Engineer: The target is glyoxal reductase from Bacillota: MVRAIGVSNFQPDRLMDLIIHHEVVPAVNQIEIHPFYQQTESTEFMKKYNIQPESWGPFAEGRNNIFQNEVLVSIAKEYDKTVAQVILRWLIQRGIVTIPKTVHKERMIENISIFDFELSQEDMEKIATLDTKKSLFLSHNDPETVKWLGTLKFDA

The starting minibinder is: GPPPRRRTFTFNEDGVEITVIVVRDPRGRFDIVVAAEDGNLLLAEVPRRRAEVVLRTHLRNMFGMSPDHIERVLEAVR

Predicted complex (target, then binder):
Amino acid sequence: MVRAIGVSNFQPDRLMDLIIHHEVVPAVNQIEIHPFYQQTESTEFMKKYNIQPESWGPFAEGRNNIFQNEVLVSIAKEYDKTVAQVILRWLIQRGIVTIPKTVHKERMIENISIFDFELSQEDMEKIATLDTKKSLFLSHNDPETVKWLGTLKFDA
Amino acid sequence: GPPPRRRTFTFNEDGVEITVIVVRDPRGRFDIVVAAEDGNLLLAEVPRRRAEVVLRTHLRNMFGMSPDHIERVLEAVR
């Protein structure tokens, strides 16, 4: 009973298949989450079943001009932060673990400096308007994108 | 209430410097940063068991941390 696994790219239907048919509750599920694909339903589902959502691609790999997006830039200026810091803060305020890839030393420093401010509910609602509800990187139903991240054992 | 408790670790794993910051608030929730040149892990306001699960999932596989160093970090979330 004390086995738990990490998975990636499982949507709610596939998560339920794993839980029901394999009697394994994933401990974590790493999915594409960024301002243009926010995965609100999937993350709410995961929290209900005690599965930790984790974001890969939080900056959409720079696509869709994300770092110059008017909403994100405006919020960043309000708090004297960068767009990257706003995106990361937005994710952690939603209870999402984030795994930003740092390609520059200055971005590593930025990633650490997100715990000293908090986005208002109005800011969170503004960011919600950016959601296209469409993946930028994966086919919606491609089963070959799902992965196992590892097996965890927990003491009971 | 009592102030948050903060632990900071610096590890060297095969020439890669890894910084871990663990902050525990008075309610027993955690803010955690794991930072290295090629990757970061960030959690906020996470209860103890969930923080432990996330750390056990990623510290070895993503950051290459040794078992002894992983246990030192996990002691900070207990």

Analyst: Every structure and outcome here is a computed prediction, plausible but not measured.

Engineer: In the first trial, does A35V+A44E make the binder less effective at binding the target?

Analyst: Yes, far less effective, by prediction. Binder A44 rests against target I92 and F115, while A35 grazes target M108. The variant has no reliable placement. A charge against that hydrophobic patch may be costly, but neither substitution is tested alone.

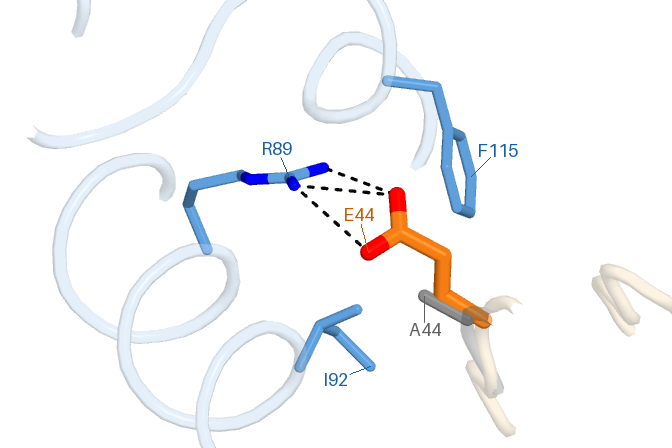
A44E near target R89, I92 and F115, with the old side chain gray, the new one orange and target residues blue. Only one of the repeated predictions is pictured each time, with dashes for its possible hydrogen bonds; the discussion ignores those that don't recur across predictions.

Engineer: Where does V46L+H58N land relative to the running best?

Analyst: Far above it in predicted binding, so both substitutions carry forward. On the binder's helix, H58 hydrogen-bonds to target E54, whereas N58 bonds to both E54 and Q30. Binder L46 brushes target Q52 and V97, where valine has no steady contact. Binder L41 also gains target V97, and binder T57 and N61 reach target L149. The amide may suit this polar spot better, though the credit belongs to the pair.

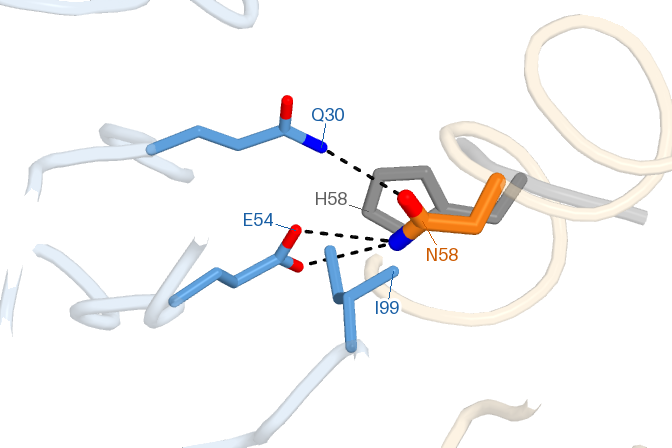
H58N beside target Q30, E54 and I99.

Engineer: Can you tell me whether L42R+R56M damages the interface?

Analyst: Yes, binding likely suffers badly. Binder L42 pairs its backbone with target T98 and nestles among L88, P100 and I112, while binder R56 lies against target F154. No convincing complex forms with the variant, perhaps because arginine brings charge into a nonpolar pocket.

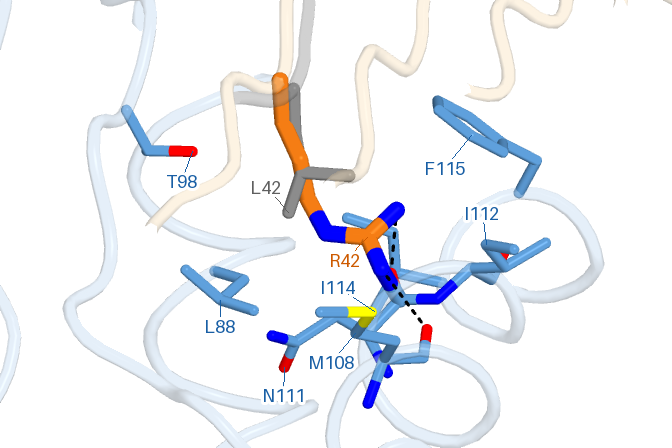
L42R among target L88, T98 and I112.

Engineer: Should L43E go into the affinity-maturation round?

Analyst: No; it is predicted to undermine binding severely. L43, on the binder's fourth strand, contacts target V97, and glutamate alone leaves the docking uncertain. The position appears to need a hydrophobic side chain.

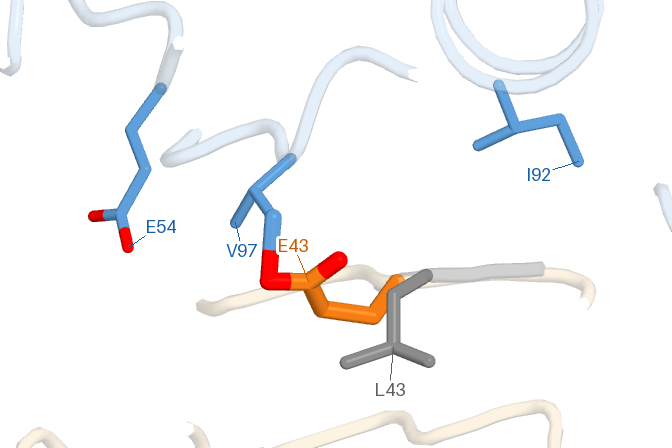
L43E near target E54, I92 and V97.

Engineer: Would L42E+A44R outcompete the running best for the target?

Analyst: No, it is expected to lose heavily. Binder L42 occupies the target's L88 and I112 pocket, and binder A44 touches target I92. The variant finds no dependable pose, plausibly because two nonpolar contacts become charged.

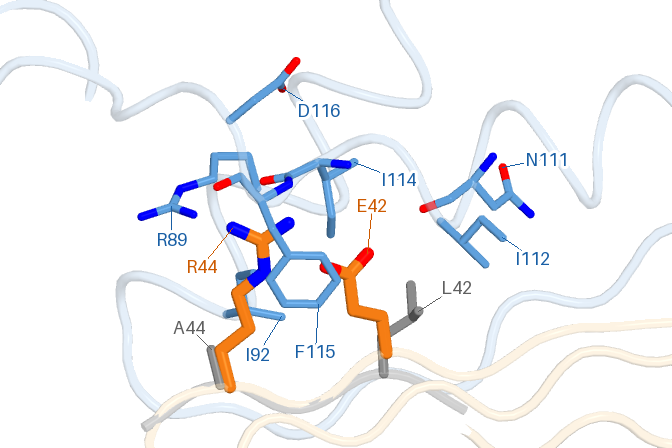
L42E+A44R laid onto the running best's pose, near target R89, I92 and I112.

Engineer: Does E37S+V53L render the binder less effective?

Analyst: No; it is modelled as about equally effective, and the running best stays. Binder L53 keeps valine's contact with target F154 and adds A27. In the binder's loop, E37 and S37 both merely skim target T102 and V103. Extra contact need not mean improvement.

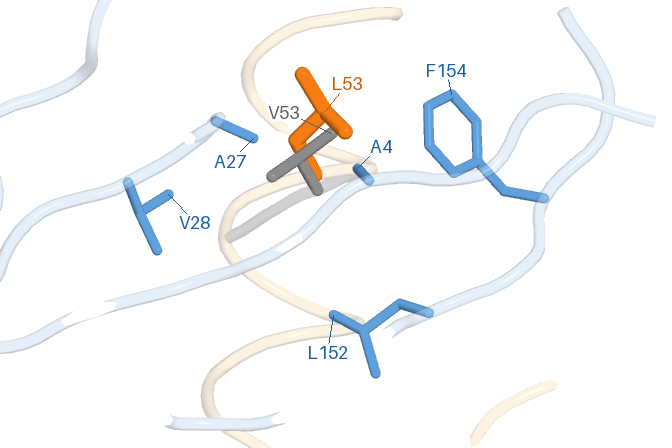
V53L beside target A27 and F154.

Engineer: Where does E52Y+V54L fall against the running best?

Analyst: Far below it, as computed. Binder E52 leans on target F154 and binder V54 on target V97, but the variant cannot be placed with confidence. Leucine may crowd a site that fits valine, although the tyrosine could also be responsible.

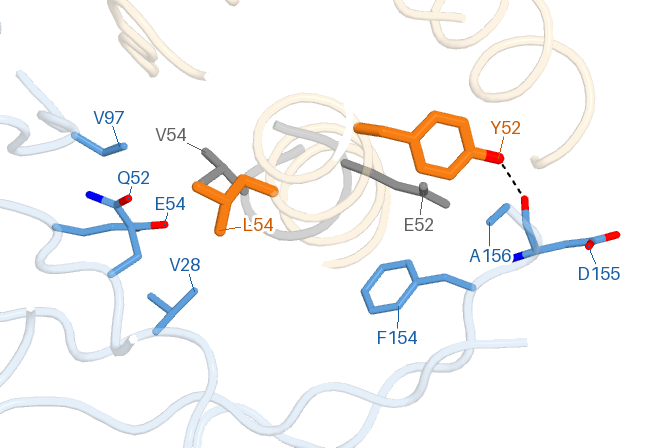
E52Y+V54L near target Q52, V97 and F154.

Engineer: Could you say whether L42K+R50Y harms the interface?

Analyst: Yes, predicted binding suffers greatly. The binder gives up its pocket leucine and the arginine that hydrogen-bonds to target N50 and Q52, and no clear binding mode remains. Burying a charge at binder position 42 is again a suspect.

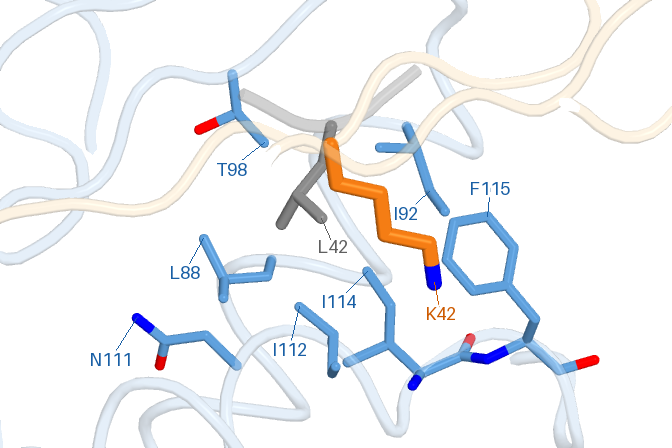
L42K overlaid on the running best's pose, among target L88, T98 and I112.

Engineer: Does D38L+V54E belong in affinity maturation?

Analyst: No; it seems to cut modelled binding sharply. Binder D38 only grazes target K101 and T102, whereas binder V54 sits against target V97. Glutamate on that nonpolar surface looks the likelier problem, but there is no trustworthy pose to check.

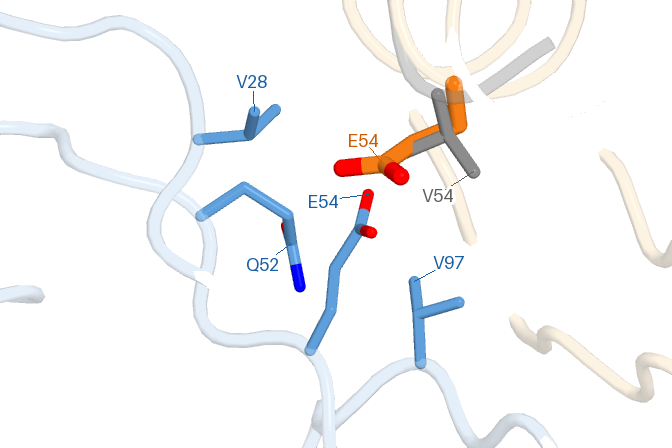
V54E superimposed on the running best's pose, near target Q52, E54 and V97.

Engineer: Would V33Y beat the running best to the target?

Analyst: No, the prediction is that it loses. Binder V33 meets target I112 and F115. Tyrosine keeps I112, touches target N111 and hydrogen-bonds to the M108 backbone, but gives up F115. A compact hydrophobic residue may fit here better.

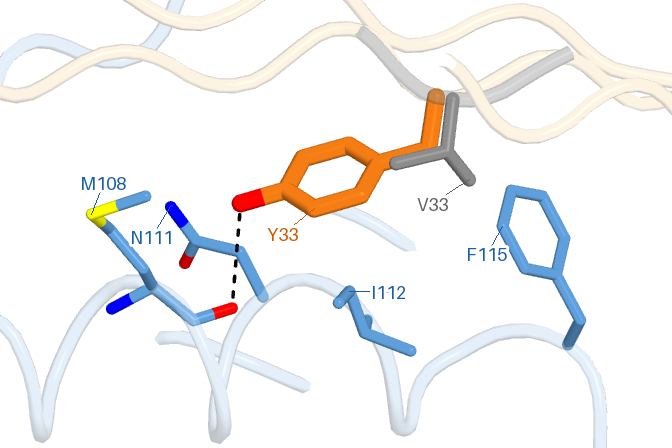
V33Y among target M108, N111, I112 and F115.

Engineer: Does N40I weaken the binder?

Analyst: No; predicted binding is about equal, and it is not kept. Binder I40 retains backbone pairing with target P100 and trades a hydrogen bond to N111 for packing against T102, M108 and N111. Binder L42 loses target P100, so gains and losses may cancel.

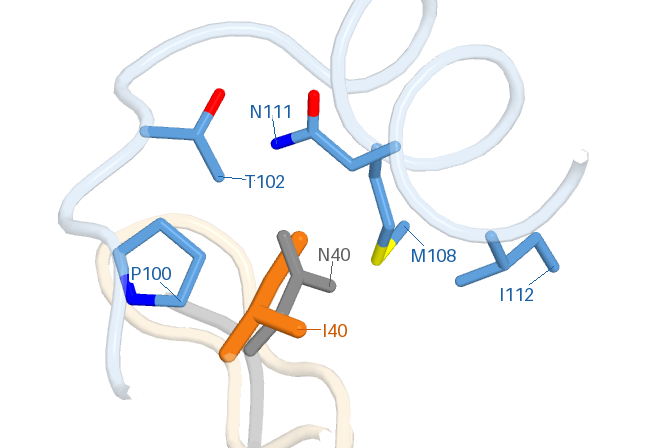
N40I near target P100, T102, M108 and N111.

Engineer: Where does V53Y rank beside the running best?

Analyst: Below it, by prediction. Binder Y53 keeps target F154 and adds A4 and A27, so the contacts alone don't explain the drop. Since leucine appears tolerated, the ring may be too bulky or its hydroxyl poorly accommodated.

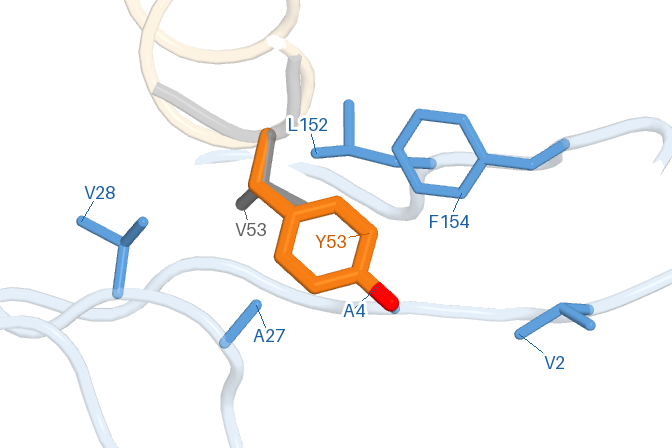
V53Y beside target A4, A27 and F154.

Engineer: Can you tell whether T57V+M62V damages the interface?

Analyst: No, it likely benefits binding, and this becomes the running best. Binder V57 keeps threonine's contacts with target V28 and L149 and adds L152. Binder V62 touches target I99 as methionine does, while binder E52 leaves target F154. Swapping a hydroxyl for a methyl at 57 may suit those nonpolar neighbors, though its effect is not isolated.

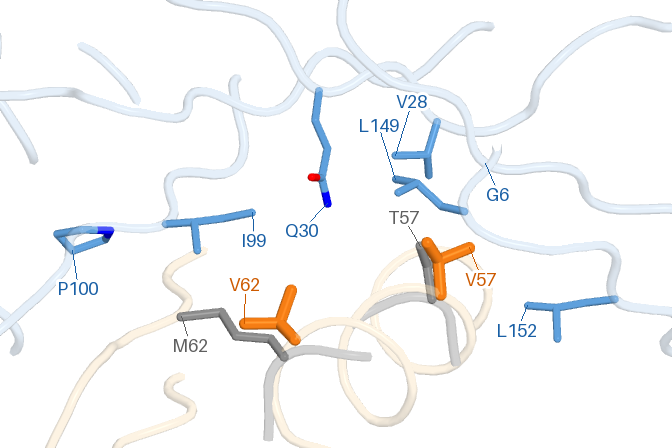
T57V+M62V near target V28, I99, L149 and L152.

Engineer: Should L42T+V54N go forward into maturation?

Analyst: No; expected binding falls steeply. Binder L42 fills its pocket and V54 lies against target Q52 and V97, whereas the variant has no settled position. Even uncharged polar groups may be poor replacements at one or both sites.

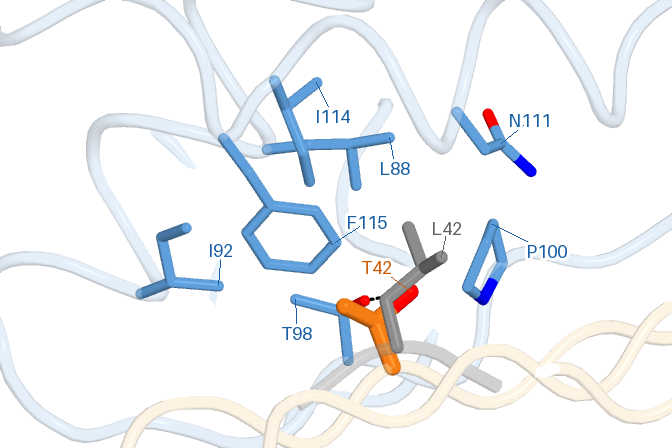
L42T among target L88, T98 and P100.

Engineer: Would A36S+R50M outcompete the running best?

Analyst: Plausibly not; they are predicted to be evenly matched, so nothing changes. Binder M50 still touches target Q52 but loses arginine's hydrogen bonds to the target backbone at A27 and N50, which therefore seem dispensable. Binder S36, like alanine, hardly reaches the target.

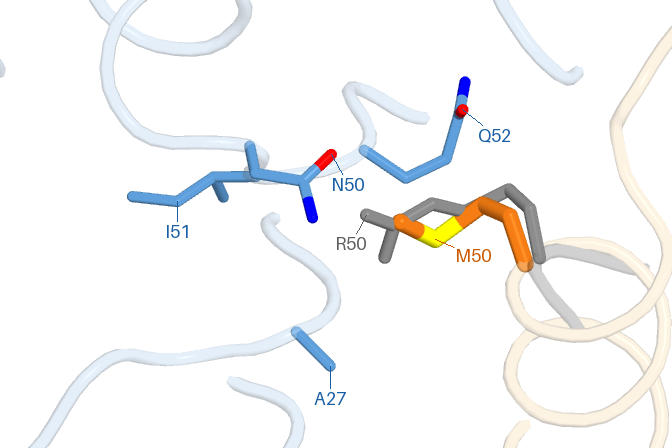
R50M near target A27, N50 and Q52.

Engineer: Does L42M leave the binder less effective?

Analyst: Yes, less effective as modelled. Binder M42 keeps the backbone bond to target T98, but lies against N111 and I114 instead of L88, P100 and I112. Leucine's branched shape seems to matter as well as its hydrophobicity.

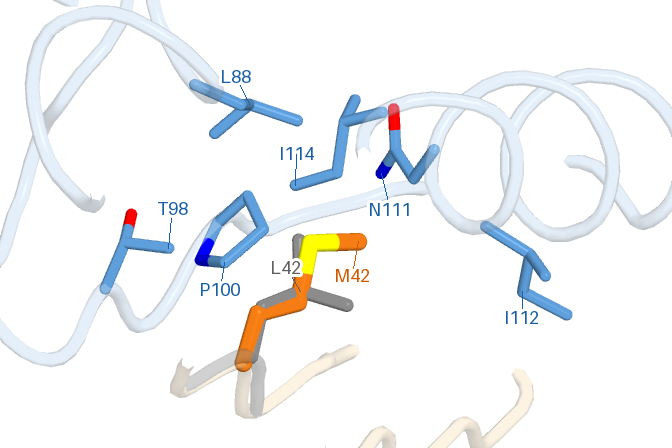
L42M among target L88, P100, N111, I112 and I114.

Engineer: Where does A36S+R49M land relative to the running best?

Analyst: On par in the predictions, so it is not adopted. Binder position 49 exchanges target A156 for F154, which binder E52 also regains, and binder S36 stays marginal. These contacts near the target's end seem to matter little.

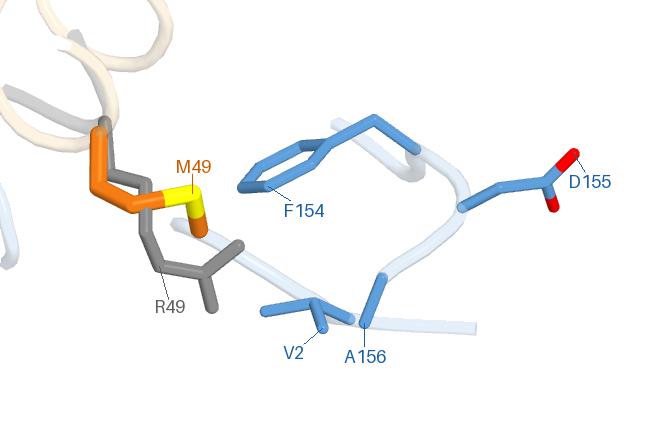
R49M beside target F154 and A156.

Engineer: Would you be able to say whether N61I hurts the interface?

Analyst: No, predicted binding benefits, and it joins the running best. Binder N61 hydrogen-bonds to the backbone of target L149; isoleucine instead presses against L149 and G150. The pose also shifts: binder G39 pairs with target T102, binder N40 yields target P100 to L41, and binder L42 takes over target V97 from L41. The gain could come from nonpolar packing, the shift, or both.

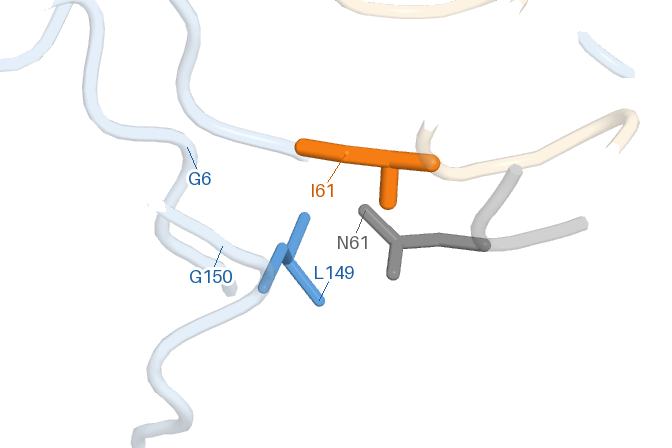
N61I near target G6, L149 and G150.

Engineer: Should D31M+N40Q go into the affinity-maturation round?

Analyst: Optional; computed binding seems unaffected, and the running best stands. Binder M31 contacts target F115 just as aspartate does. Binder Q40 hydrogen-bonds to the target backbone at I99 and P100, where asparagine now makes only glancing contact nearby, yet no clear advantage follows.

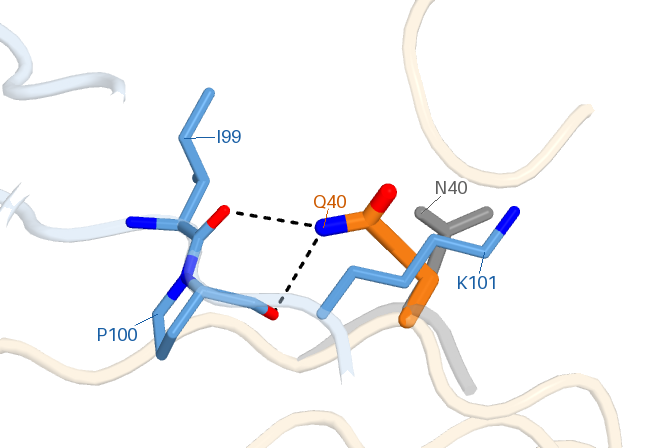
N40Q beside target I99, P100 and K101.

Engineer: Which design is best overall?

Analyst: The one carrying V46L+T57V+H58N+N61I+M62V, predicted to bind far better than the start: GPPPRRRTFTFNEDGVEITVIVVRDPRGRFDIVVAAEDGNLLLAELPRRRAEVVLRVNLRIVFGMSPDHIERVLEAVR

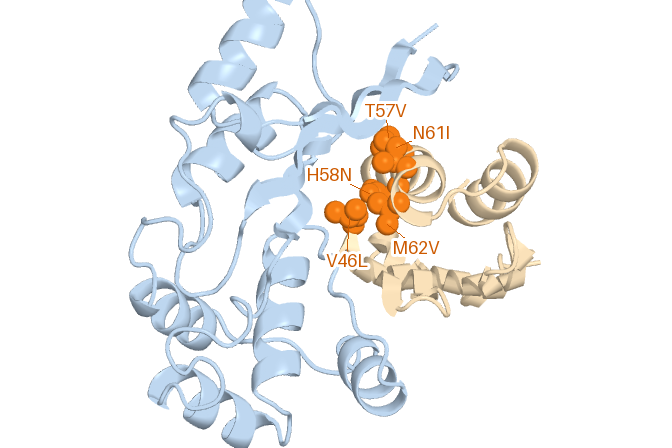
The final complex, with the target pale blue, the binder pale orange and side chains that differ from the start as orange spheres.

Engineer: What does this target want from a binder?

Analyst: The predictions favor a strand that pairs with the target backbone and presents hydrophobic side chains. In the final pose, binder G39, L41 and L43 pair with target T102, P100 and T98. Binder L43 now covers target P100 and I112, as L42 does before the shift, and binder L42 lies on target V97 and I99. Beside them, compact binder V33 suits target I112 and F115.

On the binder's helix, they favor V54 against target Q52 and V97, aliphatic V57 and I61 against the target's V28, L149 and L152 surface, and polar N58 facing target E54. Binder positions 31, 36, 37, 40, 49 and 50 tolerate the substitutions tried.

They disfavor glutamate at binder position 43, methionine at 42 and tyrosine at 33 or 53. Charged or polar residues at 42, charges at 44 and replacements of V54 also look risky, though that evidence comes only from paired substitutions.